# Fitting a helical minibinder to xanthine phosphoribosyltransferase

A tryptophan in a loop near the C-terminus of bacterial xanthine phosphoribosyltransferase offers a binder a broad aromatic surface. The starting design, a 79-residue minibinder, laid its two helices across this ring and the neighboring surface. All structures and binding effects described here were computed, and none was measured.

Target sequence: MSKEFVVNWDEFHSAARELGQKLKLKGPWKGICAVTRGGMVPACLVAQETETKLIKSIALETYTDYKDVGEAKFHYLPHLDNDGEGWLIIDDLADTGKSFREIRKHFPKAHYACVYVKPDGADTADTFLEKVSQDTWIYLPWELEAQKFAKHLKPA

Starting binder sequence: MSKKKKLKISLKKFKKLALKTMLELEKFLQEKAKELEEAEENGDDDEDYIDDDAYDAAKSFIEFLDKEGKKVNKLLAKQ

In silico complex, binder last:
């Protein structure tokens, strides 16, 4: 039976700011790339906490089975100098770590960070805030449906 | 209208607004990145120039989501 981890806006906002505080200690940073779409919110919050002005995005699609030569299709990949050195790559979650592994082929010197990790993806993140079990399904504030949210609010 | 129904409507609205504004921000960030890359390609060696447009847009995006997200949390607190 899978576990459900429901995160409301205030909880996620606070978590992403805490991630930013951890990353500020490792800065300054040249820029931030948000892995879209899940990484957009935490990347923007980290940019505020680290006072990082240059913000870009990375859009990719990863496949669950191996049908193509590569494991990812990039819909948008920005140019970063020096293999991404001095750049943060931000996502909300590293589940299997597939996105970070694919991006790292292009930016091996960048710093990879996310709010949540699962065991299968934890080694792909250089910094993270909270580890959850692999069978946990995370619901972020913009992914909540009232029916699922009501289930989690009822007393067990 | 029941409290549960009000919450469902508020969550649906927040999701729609968040996804819409994320898409708008993504398009804006891609435009800014392409402008920088085009300047570099044309031999403009002003790589250290960083305007505040991307940072300001990101800040506005967060302020908007924070305002809208707090409306949802207020309904949750009332039950």
């Amino acid at each position: 039976m899978s576990k459900e981890f429901v995160v409301n806006w205030d909880e996620f906002h606070s978590a992403a700011r805490e991630l930013g505080q951890k990353l500020k200690l490792k800065g300054p940073w040249k820029g931030i790339c948000a892995v879209t779409r899940g990484g957009m919110v935490p990347a923007c919050l980290v940019a505020q906490e680290t006072e990082t002005k240059l913000i870009k995005s990375i859009a990719l699609e990863t496949y669950t089975d191996y049908k193509d030569v590569g494991e990812a299709k990039f819909h948008y990949l920005p140019h970063l100098d020096n293999d991404g050195e001095g750049w943060l790559i931000i996502d909300d979650l590293a589940d299997t770590g597939k996105s970070f592994r694919e991006i790292r082929k292009h930016f091996p010197k960048a710093h990879y960070a996310c709010v949540y990790v699962k065991p299968d993806g934890a080694d792909t993140a250089d910094t993270f805030l909270e580890k959850v079990s692999q069978d946990t399904w995370i619901y972020l504030p913009w992914e909540l449906e009232a029916q699922k949210f009501a289930k989690h609010l009822k007393p067990a | 209208m029941s409290k549960k129904k009000k919450l469902k409507i508020s969550l649906k609205k927040f999701k729609k607004l968040a996804l819409k504004t994320m898409l708008e921000l993504e398009k804006f960030l891609q435009e800014k990145a392409k402008e920088l890359e085009e300047a570099e390609e044309n031999g403009d060696d002003d790589e250290d120039y960083i305007d505040d447009d991307a940072y300001d847009a990101a800040k506005s995006f967060i302020e908007f989501l924070d305002k809208e997200g707090k409306k949802v949390n207020k309904l949750l607190a009332k039950q």

That tryptophan was target Trp142, covered by binder Phe14, Lys15 and Met22. Each mutant carried three replacements and was compared with the working design, the best so far. Below, target residues are labeled as such, and all others belong to the binder.

## The ends and flanks of the helices

The first mutant combined Leu19Tyr, Leu36Tyr and Asn73Asp. Leu19 had no steady partner, Leu36 grazed target Leu54 and Lys56, and Asn73 hydrogen-bonded to target Asp10. Together, the changes sharply decreased predicted affinity. No reliable bound arrangement emerged, so there were no new contacts to explain the drop.

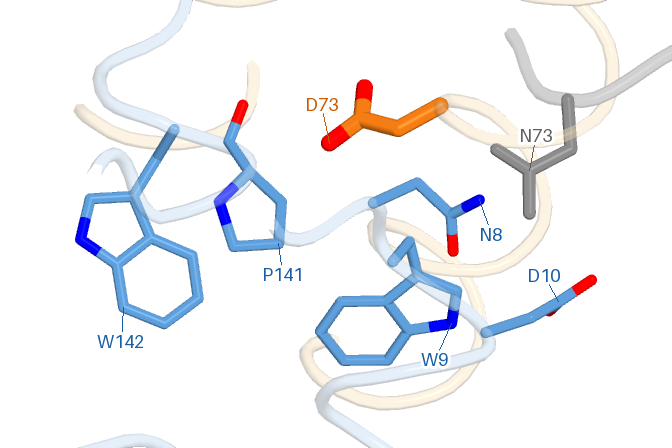
Asn73Asp overlaid on the earlier pose near target Asn8, Trp9 and Asp10, with the old side chain gray, the new one orange and target residues blue. Dashes in these pictures mark polar contacts in a single prediction; a bond that most other predictions lack is treated as absent in the text.

Next came Leu11Gln, Asn73Asp and Leu76Glu. Leu11 had rested on target Leu144, Ala146 and Phe149, Leu76 on the same phenylalanine, and Asn73 had bonded to target Asp10. Predicted affinity fell far below that of the working design, and the binder's position became uncertain. Making both leucines polar may have spoiled a hydrophobic patch.

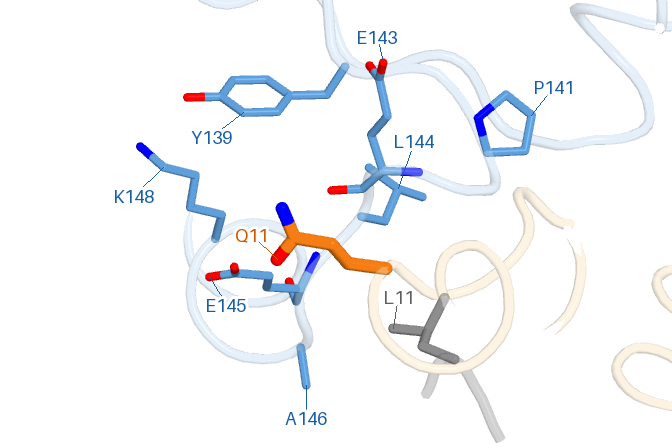
Leu11Gln overlaid on the earlier pose beside target Leu144, Glu145 and Ala146.

Ala18Lys, Ala54Val and Gly69Ala enlarged small residues. Ala18 had brushed target Trp142, Ala54 target Lys53 and Ile55, and Gly69 target Trp9. The prediction was a much worse binder, with no dependable pose. A small residue with little contact may be leaving necessary room, although any of these replacements could have been responsible.

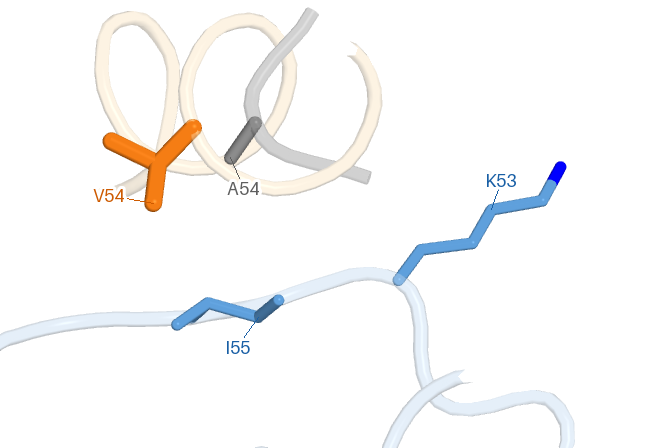
Ala54Val beside target Lys53 and Ile55.

## Around target Lys53 and Trp9

Tyr55Phe was tried with Gly69Asn and Gln79Asn. Tyr55 had lain against target Gln48, Thr52 and Lys53, while Gly69 and Gln79 only skimmed target Trp9 and Leu153, respectively. In the calculations, this set appeared to compromise binding severely. No convincing complex formed, and crowding at position 69 was again one possible cause.

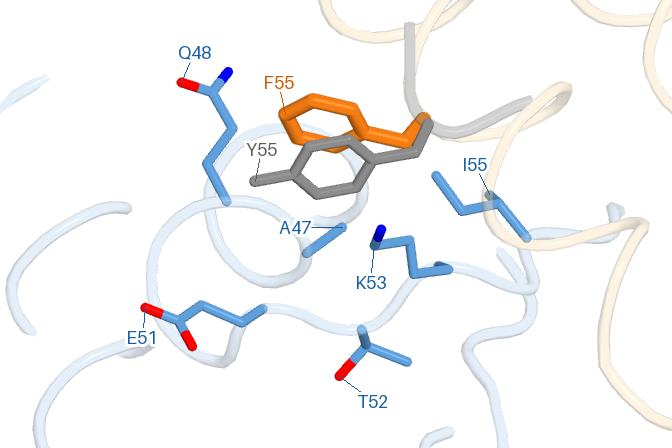
Tyr55Phe overlaid on the earlier pose near target Gln48, Thr52 and Lys53.

Another mutant joined Tyr55Phe to Glu37Asp and Asp51Glu. Besides the Tyr55 contacts just described, Glu37 had packed against target His79 and hydrogen-bonded to its backbone, whereas Asp51 had no steady partner. Were the binder to take on these replacements, the expected result would be improved binding, and this mutant became the working design.

Phe55 kept the tyrosine's partners and added target Ala47. The longer Glu51 reached target Leu54, as Ile50 lost that contact and Asp52 stopped packing on target Lys53. Asp37 barely reached target His79. Better nonpolar packing at positions 51 and 55 may have outweighed these losses, though no replacement could be credited alone.

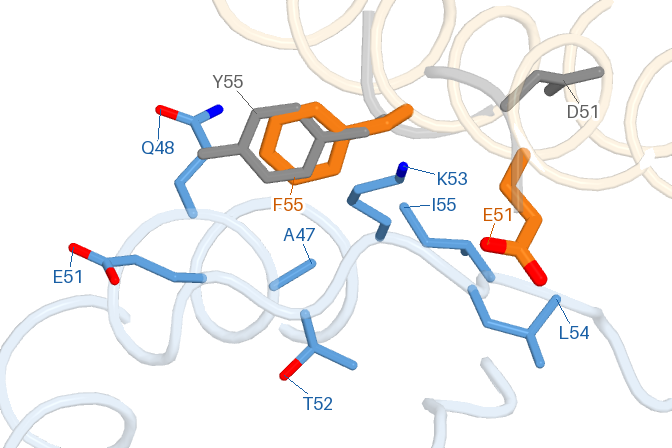
Tyr55Phe and Asp51Glu with target Ala47, Gln48, Thr52, Lys53 and Leu54.

Glu51Asp, Asp56Asn and Gly69Val followed. Glu51 had leaned on target Leu54, Asp56 had no regular contact, and Gly69 lay just within reach of target Trp9. These changes greatly decreased modelled affinity and left the pose unresolved. Every larger residue tried at position 69 had now accompanied a steep drop, suggesting limited space there.

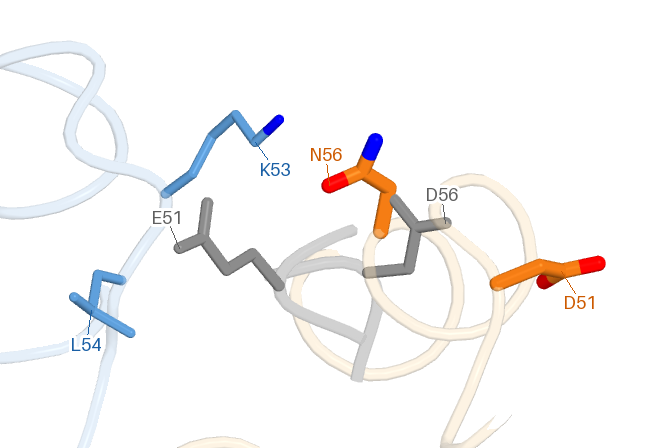
Glu51Asp and Asp56Asn overlaid on the earlier pose near target Lys53 and Leu54.

The next mutant carried Glu51Gln, Leu65Trp and Asp66Met. Glu51 had touched target Leu54, and both Leu65 and Asp66 had packed on target Trp9, with Asp66 also hydrogen-bonding to it. Predicted affinity was greatly diminished.

Gln51 and Trp65 kept their predecessors' partners, but Met66 moved to target His13 and gave up the hydrogen bond. Lys59 gained contact with target Gln48, while Phe14 lost target Trp9 and Pro141, and Lys15 lost target Trp142. The bulky Trp65 may have displaced the first helix, a reminder that a replacement can keep its own contact while its neighbors lose theirs.

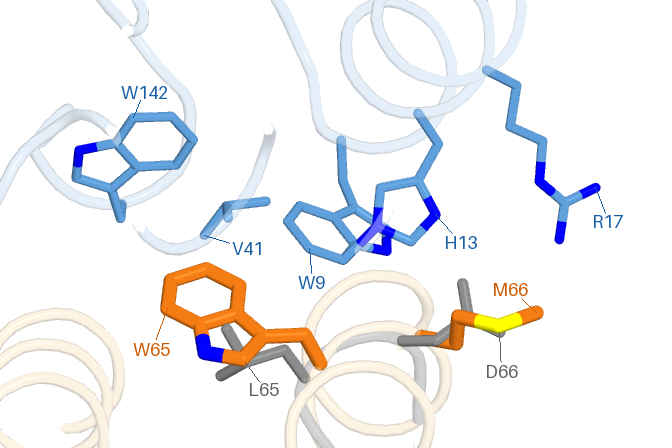
Asp66Met and Leu65Trp among target Trp9, His13, Val41 and Trp142.

Asp37Asn, Phe55Ile and Leu65Ile came next. Asp37 had grazed target His79, Phe55 had covered target Ala47, Gln48, Thr52 and Lys53, and Leu65 had met target Trp9. The computed verdict was a far worse binder, without a trustworthy pose. Isoleucine branches close to the backbone and may have matched neither the ring's reach nor the leucine's shape.

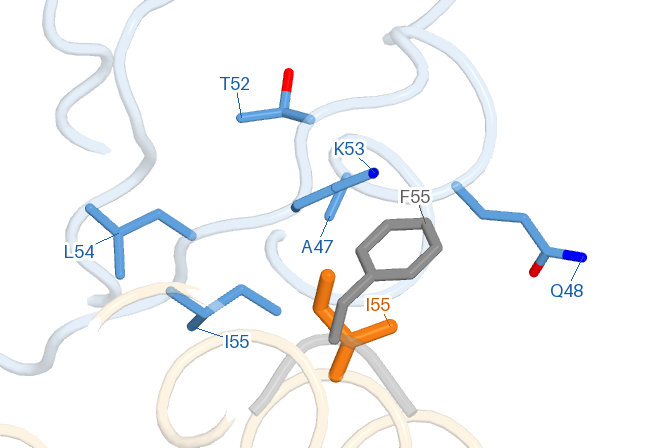
Phe55Ile beside target Ala47, Gln48, Thr52 and Lys53.

## The Trp142 loop and its surroundings

Phe14Leu was combined with Gln30Glu and Leu76Ile. Phe14 had bridged target Trp9, Pro141 and Trp142, Gln30 had rested on target Tyr76, and Leu76 now only brushed target Asn8. According to the predictions, the combination weakened binding drastically.

Leu14 retained just a faint contact with target Pro141. Glu30 stayed on the tyrosine, Ile76 reached target Phe149 and Leu153, and Leu65 gained target Val41. Those gains apparently could not replace an aromatic ring spanning both tryptophans.

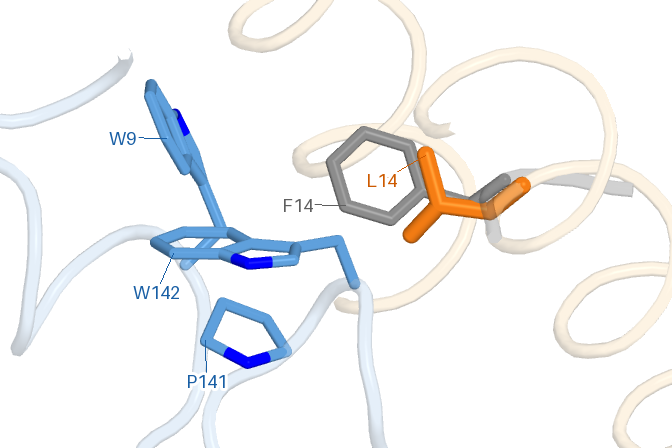
Phe14Leu with target Trp9, Pro141 and Trp142.

Leu19Tyr, Leu36Tyr and Asn73Asp then returned, this time on the design containing Asp37, Glu51 and Phe55. Leu19 still lacked a steady partner, Leu36 skimmed target Leu54, and Asn73 packed on target Asn8 and Asp10, hydrogen-bonding to the latter. Adopting the trio was predicted to improve binding, and it was carried into the working design.

Tyr19 lay against target Arg37 and Trp142, and Tyr36 against target Leu54. Asp73 packed on target Asn8 and Trp9 and hydrogen-bonded to the backbone of target Trp9 and Asp10. Aspartate suits such a site because the start of a helix exposes backbone NH groups. Elsewhere, Ala18 settled on target Trp142, Leu76 reached target Leu153, and Asp37 formed a salt bridge with target Lys56, while Lys70 lost its bridge to target Asp10.

The same trio had fared very badly on the starting design. Its value therefore depended on the background, perhaps because the intervening replacements seated the helices differently.

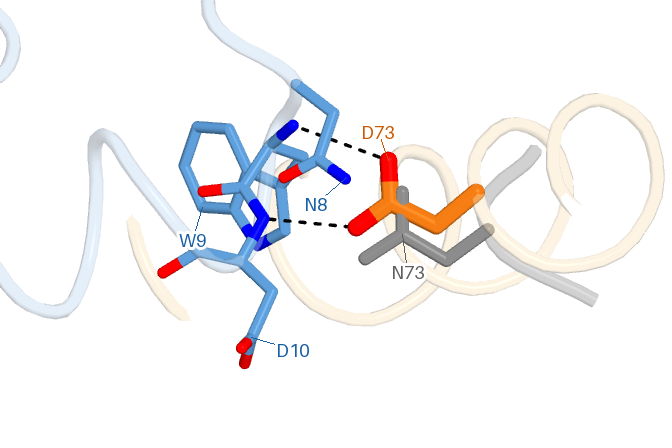
Asn73Asp with target Asn8, Trp9 and Asp10.

Leu11Val, Phe55Gln and Ala77Met were tested together. Leu11 had packed on target Leu144, Glu145 and Ala146, Phe55 on target Ala47, Gln48, Thr52 and Lys53, and Ala77 had grazed target Ala156. These replacements decreased the binder's predicted affinity.

Val11 touched target Leu144 and Phe149, Gln55 kept only target Lys53, and Met77 barely met target Asn8. Leu7 gained target Phe149 and Leu65 gained target Val41, but Ile62 lost that valine and Ala18 lost target Trp142. Reduced nonpolar coverage, especially at position 55, was a plausible cause.

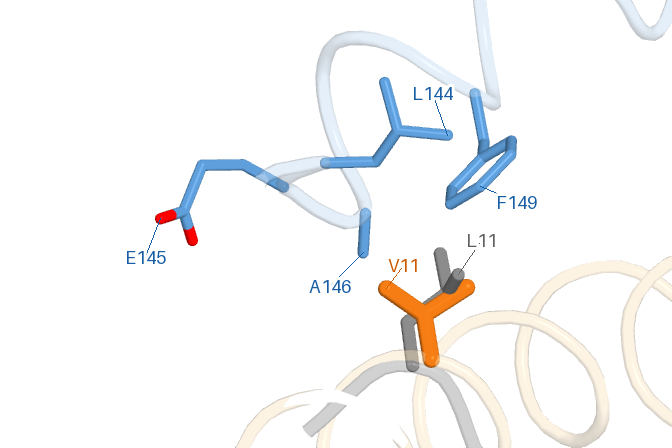
Leu11Val near target Leu144, Glu145, Ala146 and Phe149.

## The central helix and the margins of the site

Gln30Ile, Lys59Asn and Lys70Gly altered a residue resting on target Tyr76 and lysines that brushed target Gln48 and Trp9, respectively. Computed affinity was diminished relative to the working design.

Ile30 kept the tyrosine, Asn59 hydrogen-bonded to target Gln48, and Gly70 remained marginal. Glu26 and Leu29 gained target Met40, and Leu65 target Val41. However, Ala18, Phe61 and Ile62 lost target Trp142, Cys44 and Val41, respectively. The new hydrogen bond seemingly did not compensate for shifted packing, and glycine may also have loosened the helix.

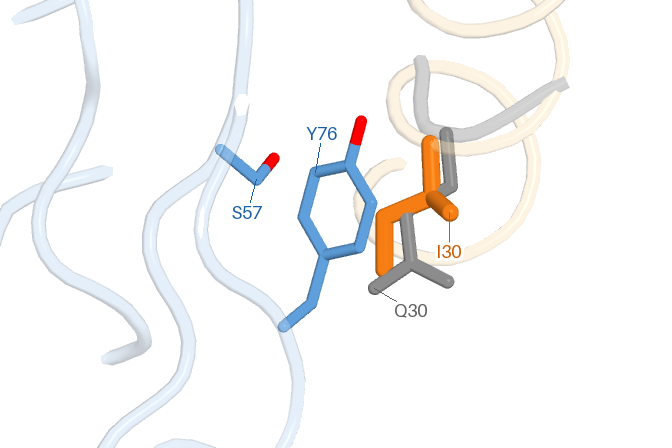
Gln30Ile beside target Ser57 and Tyr76.

Lys8Arg, Lys15Ile and Gln79Val followed. Lys8 had skimmed target Ala146, Lys15 had packed on target Trp142 while forming a salt bridge with target Glu145, and Gln79 had no steady partner. The prediction was a worse binder.

Arg8 reached target Ala150, Val79 and Leu7 reached target Leu153, and Ile15 touched target Trp142 and Leu144. The salt bridge vanished, Leu11 traded target Glu145 for Phe149, and both Ala18 and Tyr19 left the tryptophan. Lysine probably suited position 15 because it offers both a nonpolar stem and a charged tip.

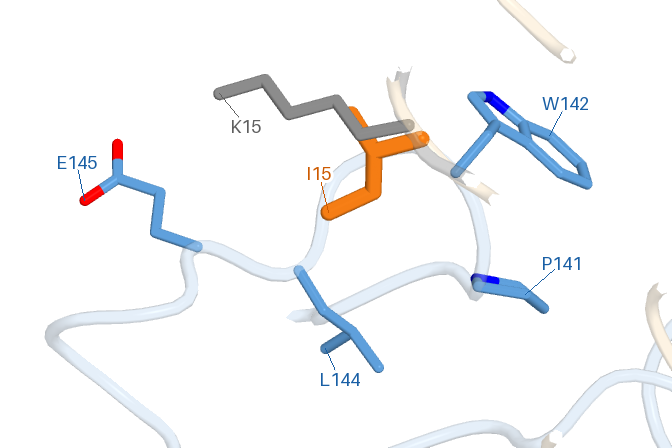
Lys15Ile with target Trp142, Leu144 and Glu145.

Leu11Phe, Leu29Trp and Ile62Glu changed residues that had packed, in turn, on target Leu144 through Ala146, on target Ile55, and on target Val41, Cys44 and Leu45. The calculations suggested badly compromised binding and gave no reliable pose. Burying a carboxylate at position 62 would be costly, although either larger ring might also have clashed.

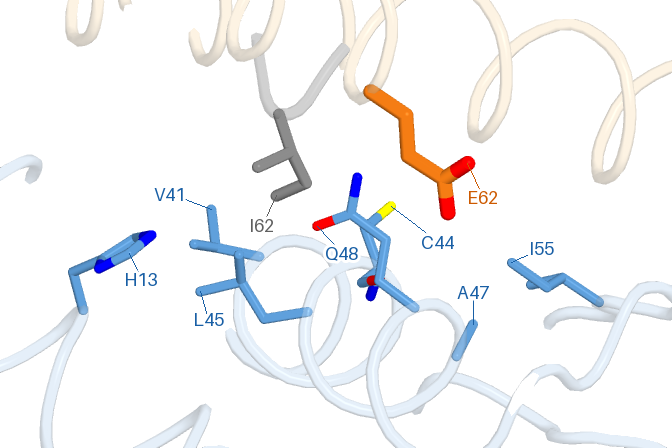
Ile62Glu near target Val41, Cys44 and Leu45.

Lys8Ile, Lys59Gly and Gln79Glu replaced lysines that grazed target Ala146 and Gln48, respectively, and a glutamine without a steady partner. With these in place, binding was expected to stay about the same, and the working design was kept.

Ile8 made no steady contact, Gly59 remained marginal, and Glu79 formed a salt bridge with target Lys148. Lys12 gained target Glu145, while Leu76 lost target Leu153. An exposed salt bridge competes with water, which may explain the lack of benefit.

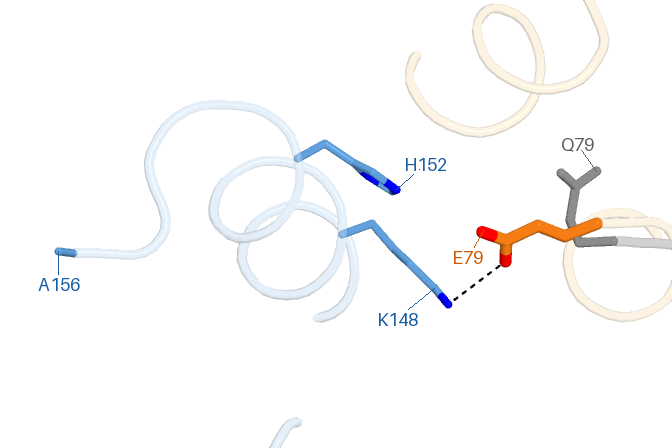
Gln79Glu near target Lys148, His152 and Ala156.

## Both ends of the binding face

Leu11Glu, Tyr19Asn and Glu51Asp came next. Leu11 had covered target Leu144 through Ala146, Tyr19 target Arg37 and Trp142, and Glu51 target Lys53 and Leu54. The changes steeply decreased predicted affinity, leaving no credible bound arrangement. Adding charge at position 11 and shortening the other side chains probably stripped away useful packing.

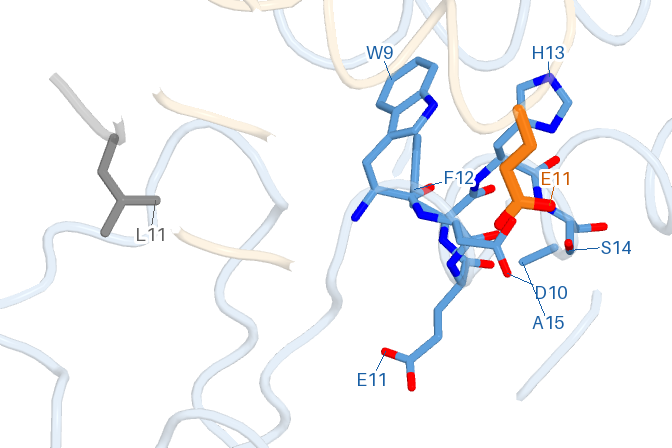
Leu11Glu overlaid on the earlier pose, with target residues Trp9 through Ala15 drawn.

Leu11Phe was then paired with Phe14Ile and Asp66Glu. Leu11 had lain on target Leu144 through Ala146, Phe14 had bridged target Trp9, Pro141 and Trp142, and Asp66 had hydrogen-bonded to target Trp9. Modelled affinity dropped far below that of the working design.

Neither Phe11 nor Ile14 held a steady contact. Glu66 left the tryptophan for target His13 and a salt bridge with target Arg17. Leu65 gained target Val41, but Ala18, Phe55 and Ile62 lost target Trp142, Ala47 and Val41, respectively. Each replacement kept its chemical class, so shape and length apparently mattered too.

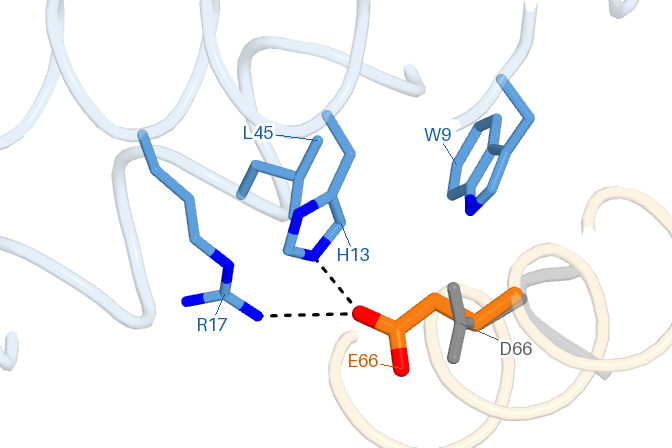
Asp66Glu among target Trp9, His13 and Arg17.

Tyr36Glu, Ala77Met and Lys78Phe replaced a ring packed on target Leu54, an alanine brushing target Ala156, and a lysine with no regular contact. The predicted result was a much worse binder whose placement was uncertain. Losing the tyrosine's packing may have contributed, but no contacts were available to confirm this.

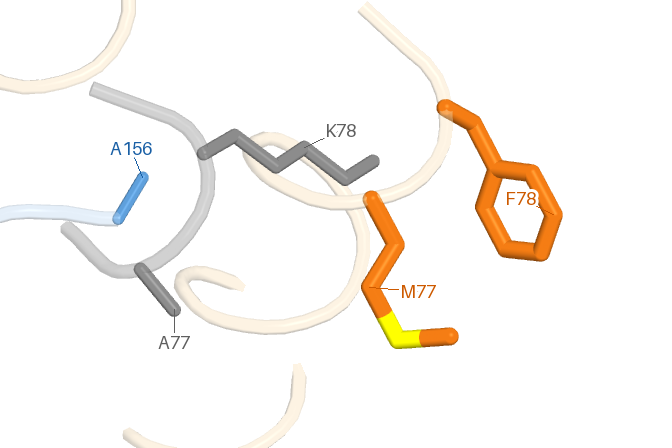
Ala77Met and Lys78Phe overlaid on the earlier pose near target Ala156.

## What this target wants from a binder

The best design carried Glu37Asp, Asp51Glu and Tyr55Phe, followed by Leu19Tyr, Leu36Tyr and Asn73Asp. It was predicted to bind better than the start, with a confidently modelled interface.

Final binder sequence: MSKKKKLKISLKKFKKLAYKTMLELEKFLQEKAKEYDEAEENGDDDEDYIEDDAFDAAKSFIEFLDKEGKKVDKLLAKQ

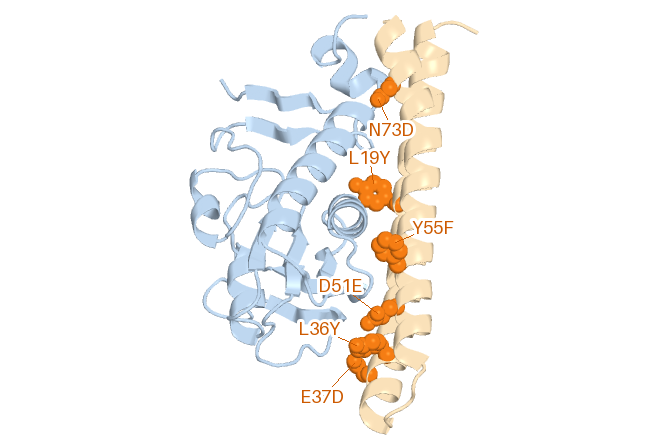
The final complex, with the target pale blue, the binder pale orange and side chains that differ from the start as orange spheres.

The predictions favored close coverage of both target tryptophans. Around target Trp142, this meant aromatic Phe14 and Tyr19, small Ala18, nonpolar Met22, and Lys15 reaching to target Glu145, with leucine nearby at position 11. At target Trp9, it meant Leu65, glycine at position 69, and short hydrogen-bond acceptors at positions 66 and 73.

Along the target helix bearing Val41, Cys44 and Ala47, the favored designs kept nonpolar Phe55, Phe61 and Ile62. Farther along, Tyr36 and Glu51 covered target Leu54, while Asp37 and Asp52 paired with target Lys56 and Lys53.

The predictions disfavored mutants that put charge into nonpolar patches, removed the rings at positions 14 or 55, or added bulk at positions 11, 65 or 69. New peripheral contacts did not make up for disturbed central packing. Because the replacements came in groups, these preferences remain inferences, and each is best rechecked in the design that will carry it.